Target, a YokE-like PH domain-containing protein from Lachnospiraceae: MLTEEKLENLILKYDIPYNHNIALARRTTGREWVLPDTLENVKEFEKAEYFYVCFSEQGICIFPALENWNSGEPLVFGWKQITGFEVKKGWFTENDLRLSSGKVRLRLKLVKKMANNSWVRENMIFLDSVNYYRR

Starting nanobody (VHH): QVQLVESGGGLVQSGDSLRLSCTASGRDFSNFRRGWYRQAPGKRRELVADITSSGIANYADSVKGRFTISRDNTKDTVYLQMNSLKPEDTAVYYCNAFNWFENEEYWGKGTQVTVSS

Folding the sequences together gives this model.
């Protein structure tokens, strides 16, 4: 897991300032993803169990949470390109996220807390309070 | 119509300084990453410097310590201060504006910088 400081530096590369706007997510078990045809690092996305999901007023960025992630292309969606977005309450420790953009289909579990990573809980509280920047 | 217009190029001597400007118009560029690229004869276009919408600058190794990028969002203008110029800096310099979320990219027509020995 990257530190909160390293996550802040990562999203600044994509013109997103940090303000507790990064969630930790995992792939929903048994749900197929449809990734964009243009994604160069498809294998990293297919391999990763966890993801960093960054929300902003402009849109959403998704990074595979792999060790030594220093480069490579995240998934980037502007809100105008997003055709479906829904966060539902799920199990006690997770919420369900559905995201679609054209042919792209993603199903994720947003993690509400994780041991040794207090930012996960803090950020989910914040993101709930701002409705994930939706709209 | 969106336009990016460079100015400040010219012929100078080795060791001289130049300041390039790039003014953008036709929409709001405050959320865009702004940058300078250059292309010398027979070479591929390369990044010289860019600056995020929040003001974080990044430089090619070949220009670190000599060049400085800055932006003025009230004028939609980005600057490249080029100090200690070398003949190797001779190129056409292009300004660039890019937004990750809209997948929009704009280029200027370029300005020639020539550094003689």
């Amino acid at each position: 897991m990257l530190t909160e400081e390293k996550l802040e530096n990562l999203i600044l590369k994509y013109d997103i300032p940090y303000n507790h706007n990064i969630a930790l997510a995992r792939r929903t078990t048994g749900r197929e993803w449809v990734l964009p045809d243009t994604l160069e690092n498809v294998k990293e996305f297919e391999k990763a169990e966890y993801f960093y999901v960054c929300f902003s007023e402009q849109g959403i960025c998704i990074f595979p949470a792999l060790e030594n992630w220093n480069s490579g292309e995240p998934l980037v969606f502007g809100w105008k390109q997003i055709t479906g977005f829904e966060v539902k309450k799920g199990w006690f420790t997770e919420n369900d996220l559905r995201l679609s953009s054209g042919k792209v289909r993603l199903r994720l579990k947003l993690v509400k807390k994780m041991a040794n990573n207090s930012w996960v809980r803090e950020n989910m509280i914040f993101l709930d309070s701002v409705n994930y920047y939706r709209r | 119509q969106v336009q990016l217009v460079e100015s400040g190029g010219g012929l100078v001597q080795s060791g001289d300084s130049l300041r390039l400007s790039c003014t953008a118009s036709g929409r709001d560029f405050s959320n865009f990453r702004r940058g300078w690229y250059r292309q010398a004869p027979g070479k591929r276009r390369e990044l010289v410097a860019d600056i995020t919408s929040s003001g974080i600058a990044n430089y090619a190794d070949s220009v670190k310590g000599r060049f400085t990028i800055s932006r003025d969002n009230t004028k939609d203008t980005v600057y490249l201060q080029m100090n200690s110029l070398k003949p190797e800096d001779t190129a056409v310099y292009y300004c660039n504006a890019f937004n990750w979320f809209e997948n929009e990219e704009y280029w200027g027509k370029g300005t020639q910088v020539t550094v003689s020995s």

The site on the target took in helical residues Leu12 to Tyr14, Lys80 and Gln81, loop residues Asp15 to Pro17 and Gln58, and strand residues Ser56, Gly59, Ile60 and Val76 to Gly78. Numbering runs sequentially along each chain, with no antibody scheme. All structures, and all gains or losses in binding, were computed rather than measured.

At the start, the nanobody's Arg33, Ser53 and Trp100 converged on target Asp15. Its Asn31 and Asn99 met target Gln58, while its Phe101 lay against a largely nonpolar patch.

## Mutant 1: S54V

S54V left predicted affinity about the same. In CDR2, Ser54 only grazed target Leu12, and valine did likewise, suggesting that a short hydrophobic side chain could not reach far enough to matter. The starting design remained the running best.

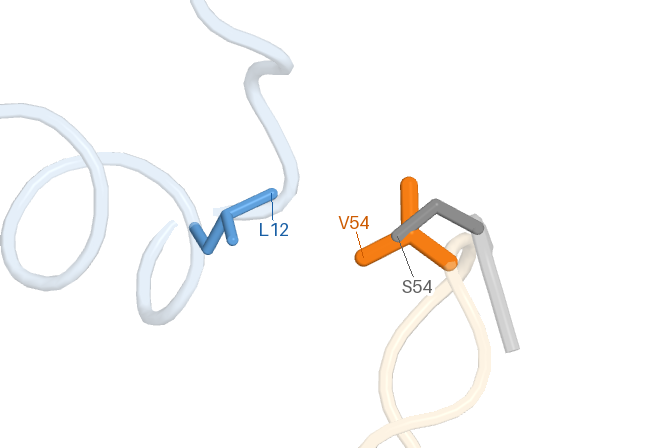
S54V beside target Leu12, with the old side chain gray, the new one orange and target residues blue. These views use one predicted model apiece and draw its polar contacts as dashes; only those that persist from model to model count as bonds in the text.

## Mutant 2: F101W

The F101W mutant was predicted to bind worse and was dropped. Phe101, in CDR3, had rested against target Ile16, Gln58, Gly59, Cys61, Val76 and Gly78. With tryptophan the complex could not be modelled reliably, perhaps because the larger ring did not fit this patch.

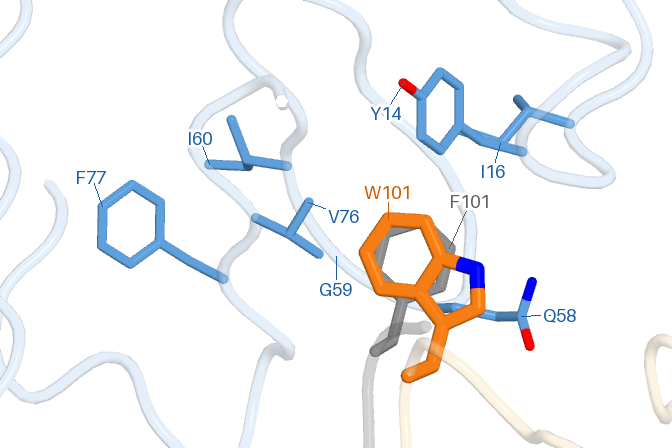
F101W with target Ile16, Gln58, Gly59 and Val76.

## Mutant 3: T52H+W100D

Predicted affinity fell with T52H+W100D, and neither mutation was kept. Thr52 in CDR2 had only brushed target Leu12 and Asp15, whereas Trp100 in CDR3 lay against target Tyr14 and hydrogen-bonded to Asp15 and the Lys13 backbone. No dependable binding geometry emerged. Trading an aromatic ring for a negative charge near Asp15 was a plausible cause, though the histidine may have contributed.

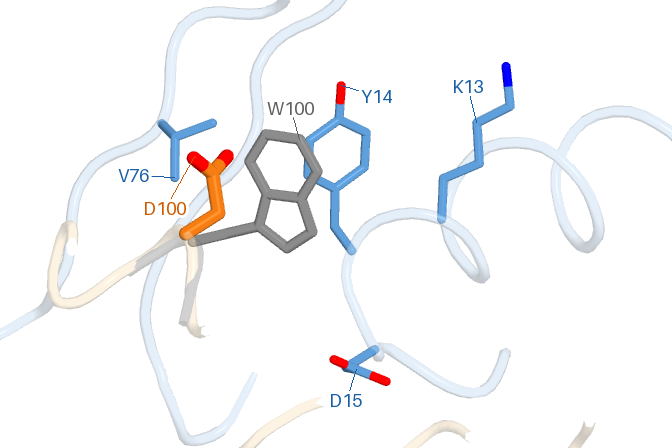
W100D with target Lys13, Tyr14, Asp15 and Val76.

## Mutant 4: F101H

F101H also lowered predicted affinity and was discarded. The mutant's placement on the target was uncertain. Histidine retains a flat ring, but its polar nitrogens may have been poorly suited to the surface around target Ile16 and Val76 that phenylalanine had covered.

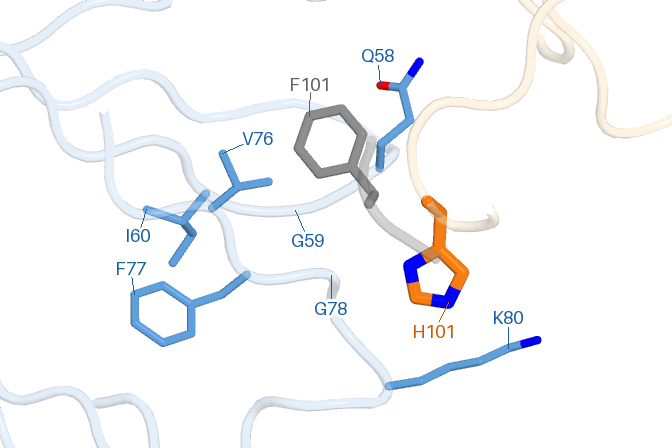
F101H with target Gln58, Gly59, Val76 and Gly78.

## Mutant 5: S53Q+S54R

S53Q+S54R was predicted to bind worse, so the running best stood. The backbone of Ser53 had hydrogen-bonded to target Asp15, with Ser54 at the edge of target Leu12. The two longer polar side chains gave no trustworthy model of the complex, and their effects could not be separated.

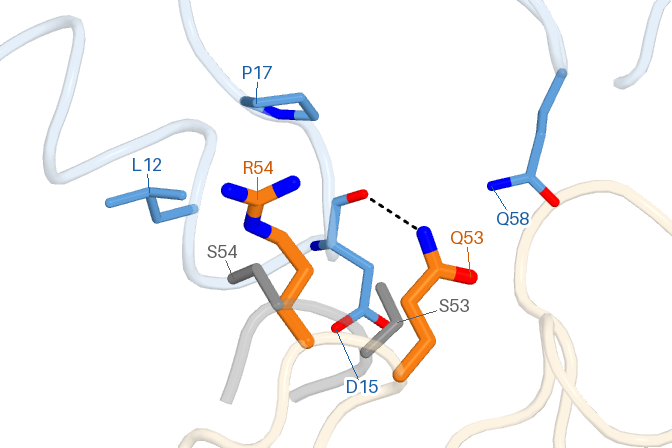
S53Q+S54R with target Leu12, Asp15, Pro17 and Gln58.

## Mutant 6: F101A

With F101A, predicted affinity was roughly unchanged, and the mutation was not adopted. Alanine gave up the ring's packing, only skimming target Gln58, Gly78 and Gln81, and the nanobody shifted. Arg33 lost its salt bridge to target Asp15, and Asn31 and Asn99 lost their hold on target Gln58.

In exchange, Ser53 gained a hydrogen bond to target Asp15, while Trp100 reached target Ile16 and bonded to the Tyr14 backbone. This rearrangement may have compensated for the missing ring.

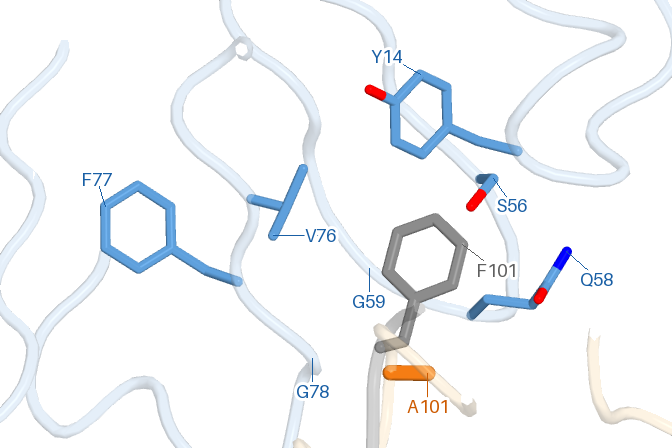
F101A with target Gln58, Gly59, Val76 and Gly78.

## Mutant 7: N103K

N103K was predicted to bind better and became the running best. Asn103 in CDR3 had made no stable contact, but lysine hydrogen-bonded to the backbone of target Val76. Its length probably allowed its amino group to reach a carbonyl that asparagine could not.

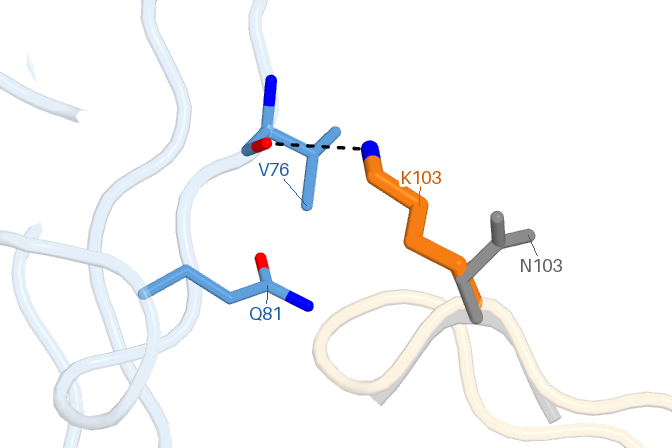
N103K with target Val76 and Gln81.

## Mutant 8: T52S+S54F

Adding T52S+S54F raised predicted affinity, and both mutations were carried forward. Position 52 just touched target Asp15 as either threonine or serine. Position 54, however, went from no lasting contact to a ring nestled against target Leu12, Asp15, Ile16 and Pro17. Covering this largely hydrophobic surface was the likelier source of the gain, although Phe54 was not tested alone.

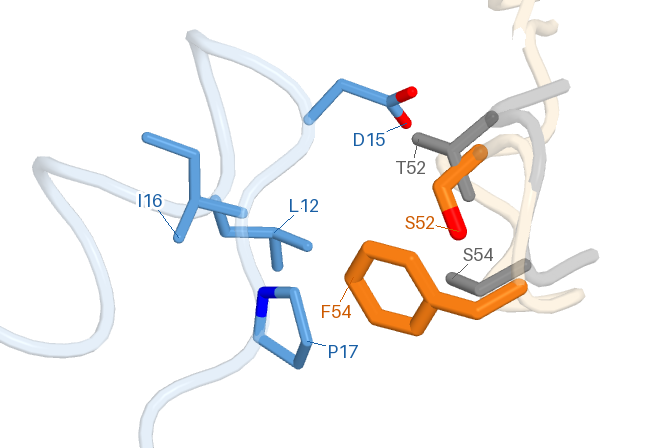
T52S+S54F with target Leu12, Asp15, Ile16 and Pro17.

## Mutant 9: N31G

N31G made little difference to predicted affinity and was not retained. In CDR1, Asn31 had leaned against target Gln58, and glycine offered a backbone hydrogen bond to it instead. Ser53 meanwhile lost its backbone bond to target Asp15, so gains and losses may have balanced.

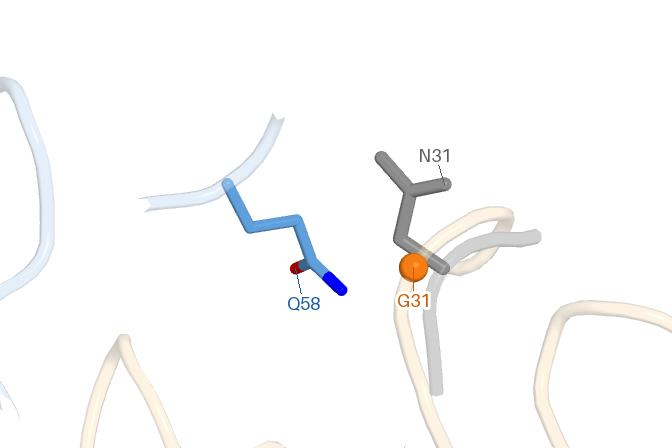
N31G beside target Gln58.

## Mutant 10: N99E

The N99E mutant was predicted to bind worse and was set aside. Asn99 in CDR3 had hydrogen-bonded to target Gln58, which glutamate merely grazed, and Lys103 lost its bond to the target's Val76 backbone. New contacts from Trp100 to target Asp15 and from Phe101 to target Ile60 apparently did not compensate. Glutamate is longer, charged and unable to donate a side-chain hydrogen bond, any of which could have mattered.

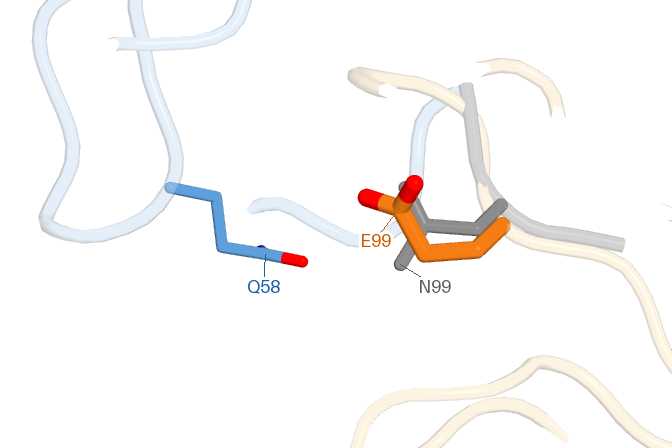
N99E beside target Gln58.

## Mutant 11: S53T+E102T

Predicted affinity held about level with S53T+E102T, leaving the running best in place. Threonine at 53 kept the backbone bond to target Asp15 but exchanged serine's other hydrogen bond for packing. In CDR3, position 102 swapped a faint contact with target Lys80 for one with Gln81. The Asn31 contact with target Gln58 and the Lys103 bond to target Val76 both disappeared, suggesting that neither was indispensable in this setting.

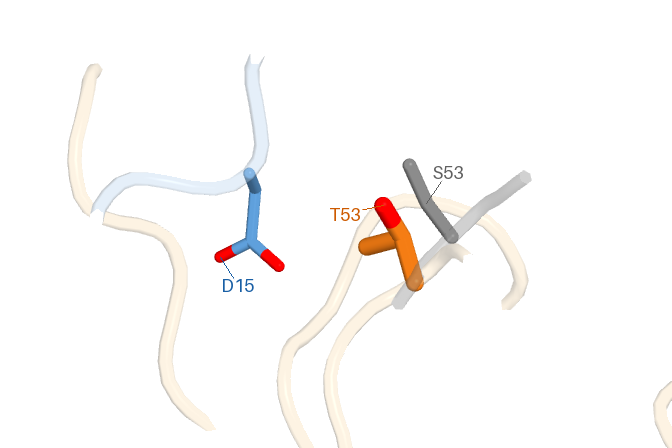
S53T beside target Asp15.

## Mutant 12: S53Y

S53Y was predicted to bind better and joined the running best. Tyrosine gave up serine's hydrogen bonds to target Asp15 and only lightly touched Asp15, Pro17 and Gln58. Elsewhere, Asn31 gained a hydrogen bond to target Gln58, while Arg33 lost one to the target's Leu12 backbone. These contacts did not clearly explain the improvement.

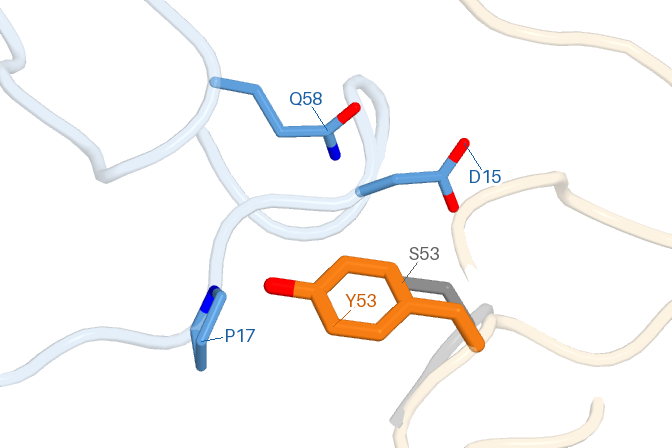
S53Y with target Asp15, Pro17 and Gln58.

## Mutant 13: Y53S+E105S

Y53S+E105S had lower predicted affinity and was rejected. The restored serine only brushed target Asp15, without tyrosine's reach toward Pro17 and Gln58. Position 105 in CDR3 made no persistent contact as either residue. Losing tyrosine was the simpler explanation, given the previous mutant, though an effect of the removed charge could not be excluded.

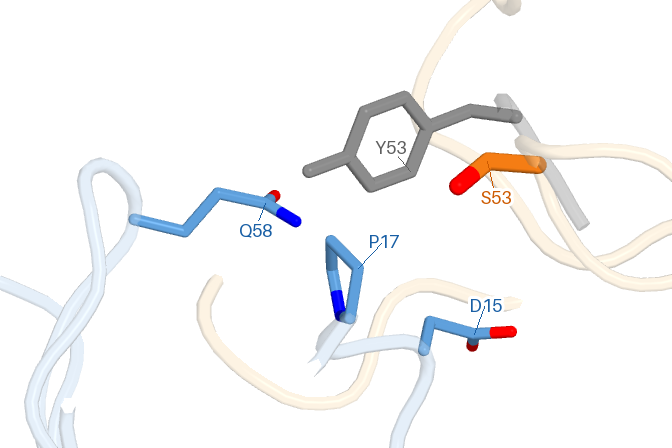
Y53S with target Asp15, Pro17 and Gln58.

## Mutant 14: R33T+R34M

R33T+R34M was predicted to bind far worse, and the running best was unchanged. Arg33 in CDR1 had lain against target Asp15, formed a salt bridge with it and hydrogen-bonded to the target's Lys13 backbone. Threonine managed only a hydrogen bond to Asp15, against which Trp100 now also rested. Neither residue at 34 steadily engaged the target, which pointed to position 33.

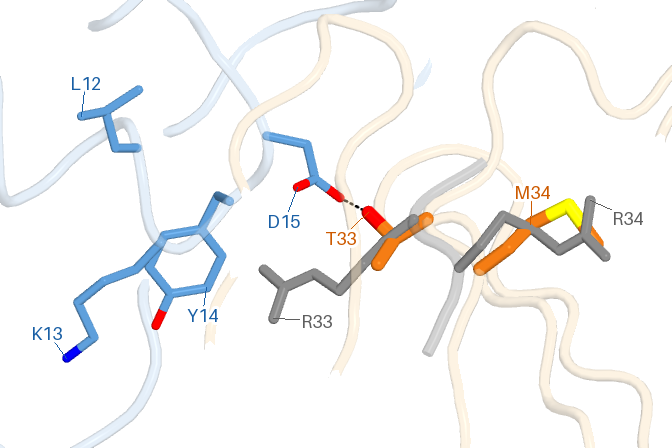
R33T+R34M with target Leu12, Lys13, Tyr14 and Asp15.

## Mutant 15: R33T

R33T alone also caused a large drop in predicted affinity, so Arg33 stayed. The salt bridge and the bond to the target's Lys13 backbone were again lost, despite added packing from Tyr53 and Trp100 against target Asp15. This mutation was therefore sufficient for a large loss, probably because threonine has neither arginine's charge nor its reach.

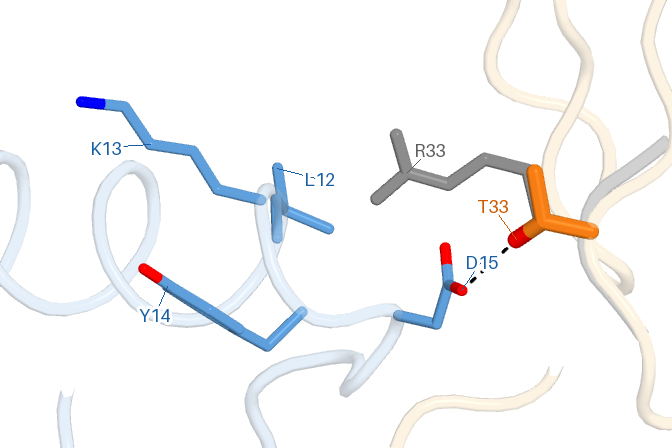
R33T with target Leu12, Lys13, Tyr14 and Asp15.

## Mutant 16: Y53I

With Y53I, predicted affinity was much lower, and tyrosine was kept. Isoleucine sat against target Asp15 and bonded to it through the backbone, but no longer reached Pro17 or Gln58. Asn31 also lost both its packing and its hydrogen bond with target Gln58. The branched side chain may have displaced neighbouring CDR1, although the contacts did not fully account for so large a drop.

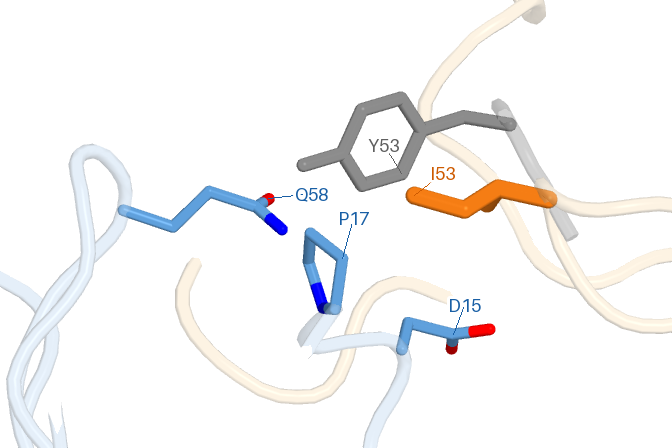
Y53I with target Asp15, Pro17 and Gln58.

## The resulting design

The overall best was mutant 12, carrying T52S+S53Y+S54F+N103K. It was predicted to bind far better than the starting nanobody, with moderate confidence in the modelled interface.

Final sequence: QVQLVESGGGLVQSGDSLRLSCTASGRDFSNFRRGWYRQAPGKRRELVADISYFGIANYADSVKGRFTISRDNTKDTVYLQMNSLKPEDTAVYYCNAFNWFEKEEYWGKGTQVTVSS

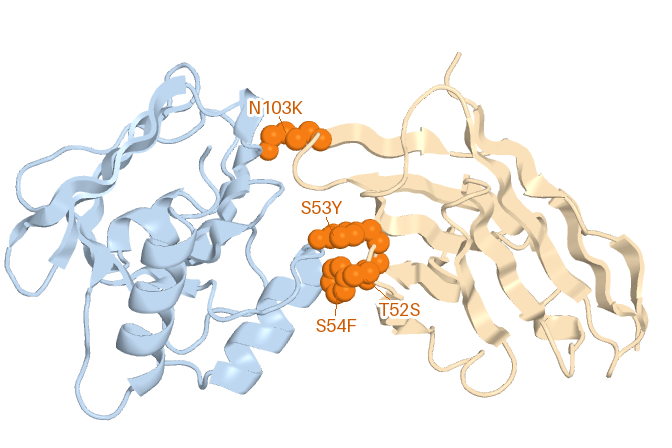
The final complex, with the target pale blue, the nanobody pale orange and the side chains that differ from the start as orange spheres.

## What the target wants

The predictions favor a long, positively charged side chain at binder position 33, where arginine paired with target Asp15 and reached the Lys13 backbone. In CDR2 they favor aromatic residues: Phe54, introduced with Ser52, over target Leu12, Ile16 and Pro17, and Tyr53 beside it, despite its light contacts.

In CDR3, they favor a neutral amide at 99 for target Gln58 and a long hydrogen-bond donor at 103 for the target's Val76 backbone. The final model also placed Trp100 against target Tyr14, Phe101 over target Ile16 and Val76, and Glu102 in a salt bridge with target Lys80. Alanine at 101 was tolerated with a shift in position, as were glycine at 31 and the threonine pair at 53 and 102.

The predictions argue most strongly against threonine at 33 and isoleucine at 53, and also against glutamate at 99 and tryptophan or histidine at 101. Aspartate at 100, histidine at 52, glutamine at 53 and arginine at 54 were disfavored only in pairs, so their individual costs remain uncertain.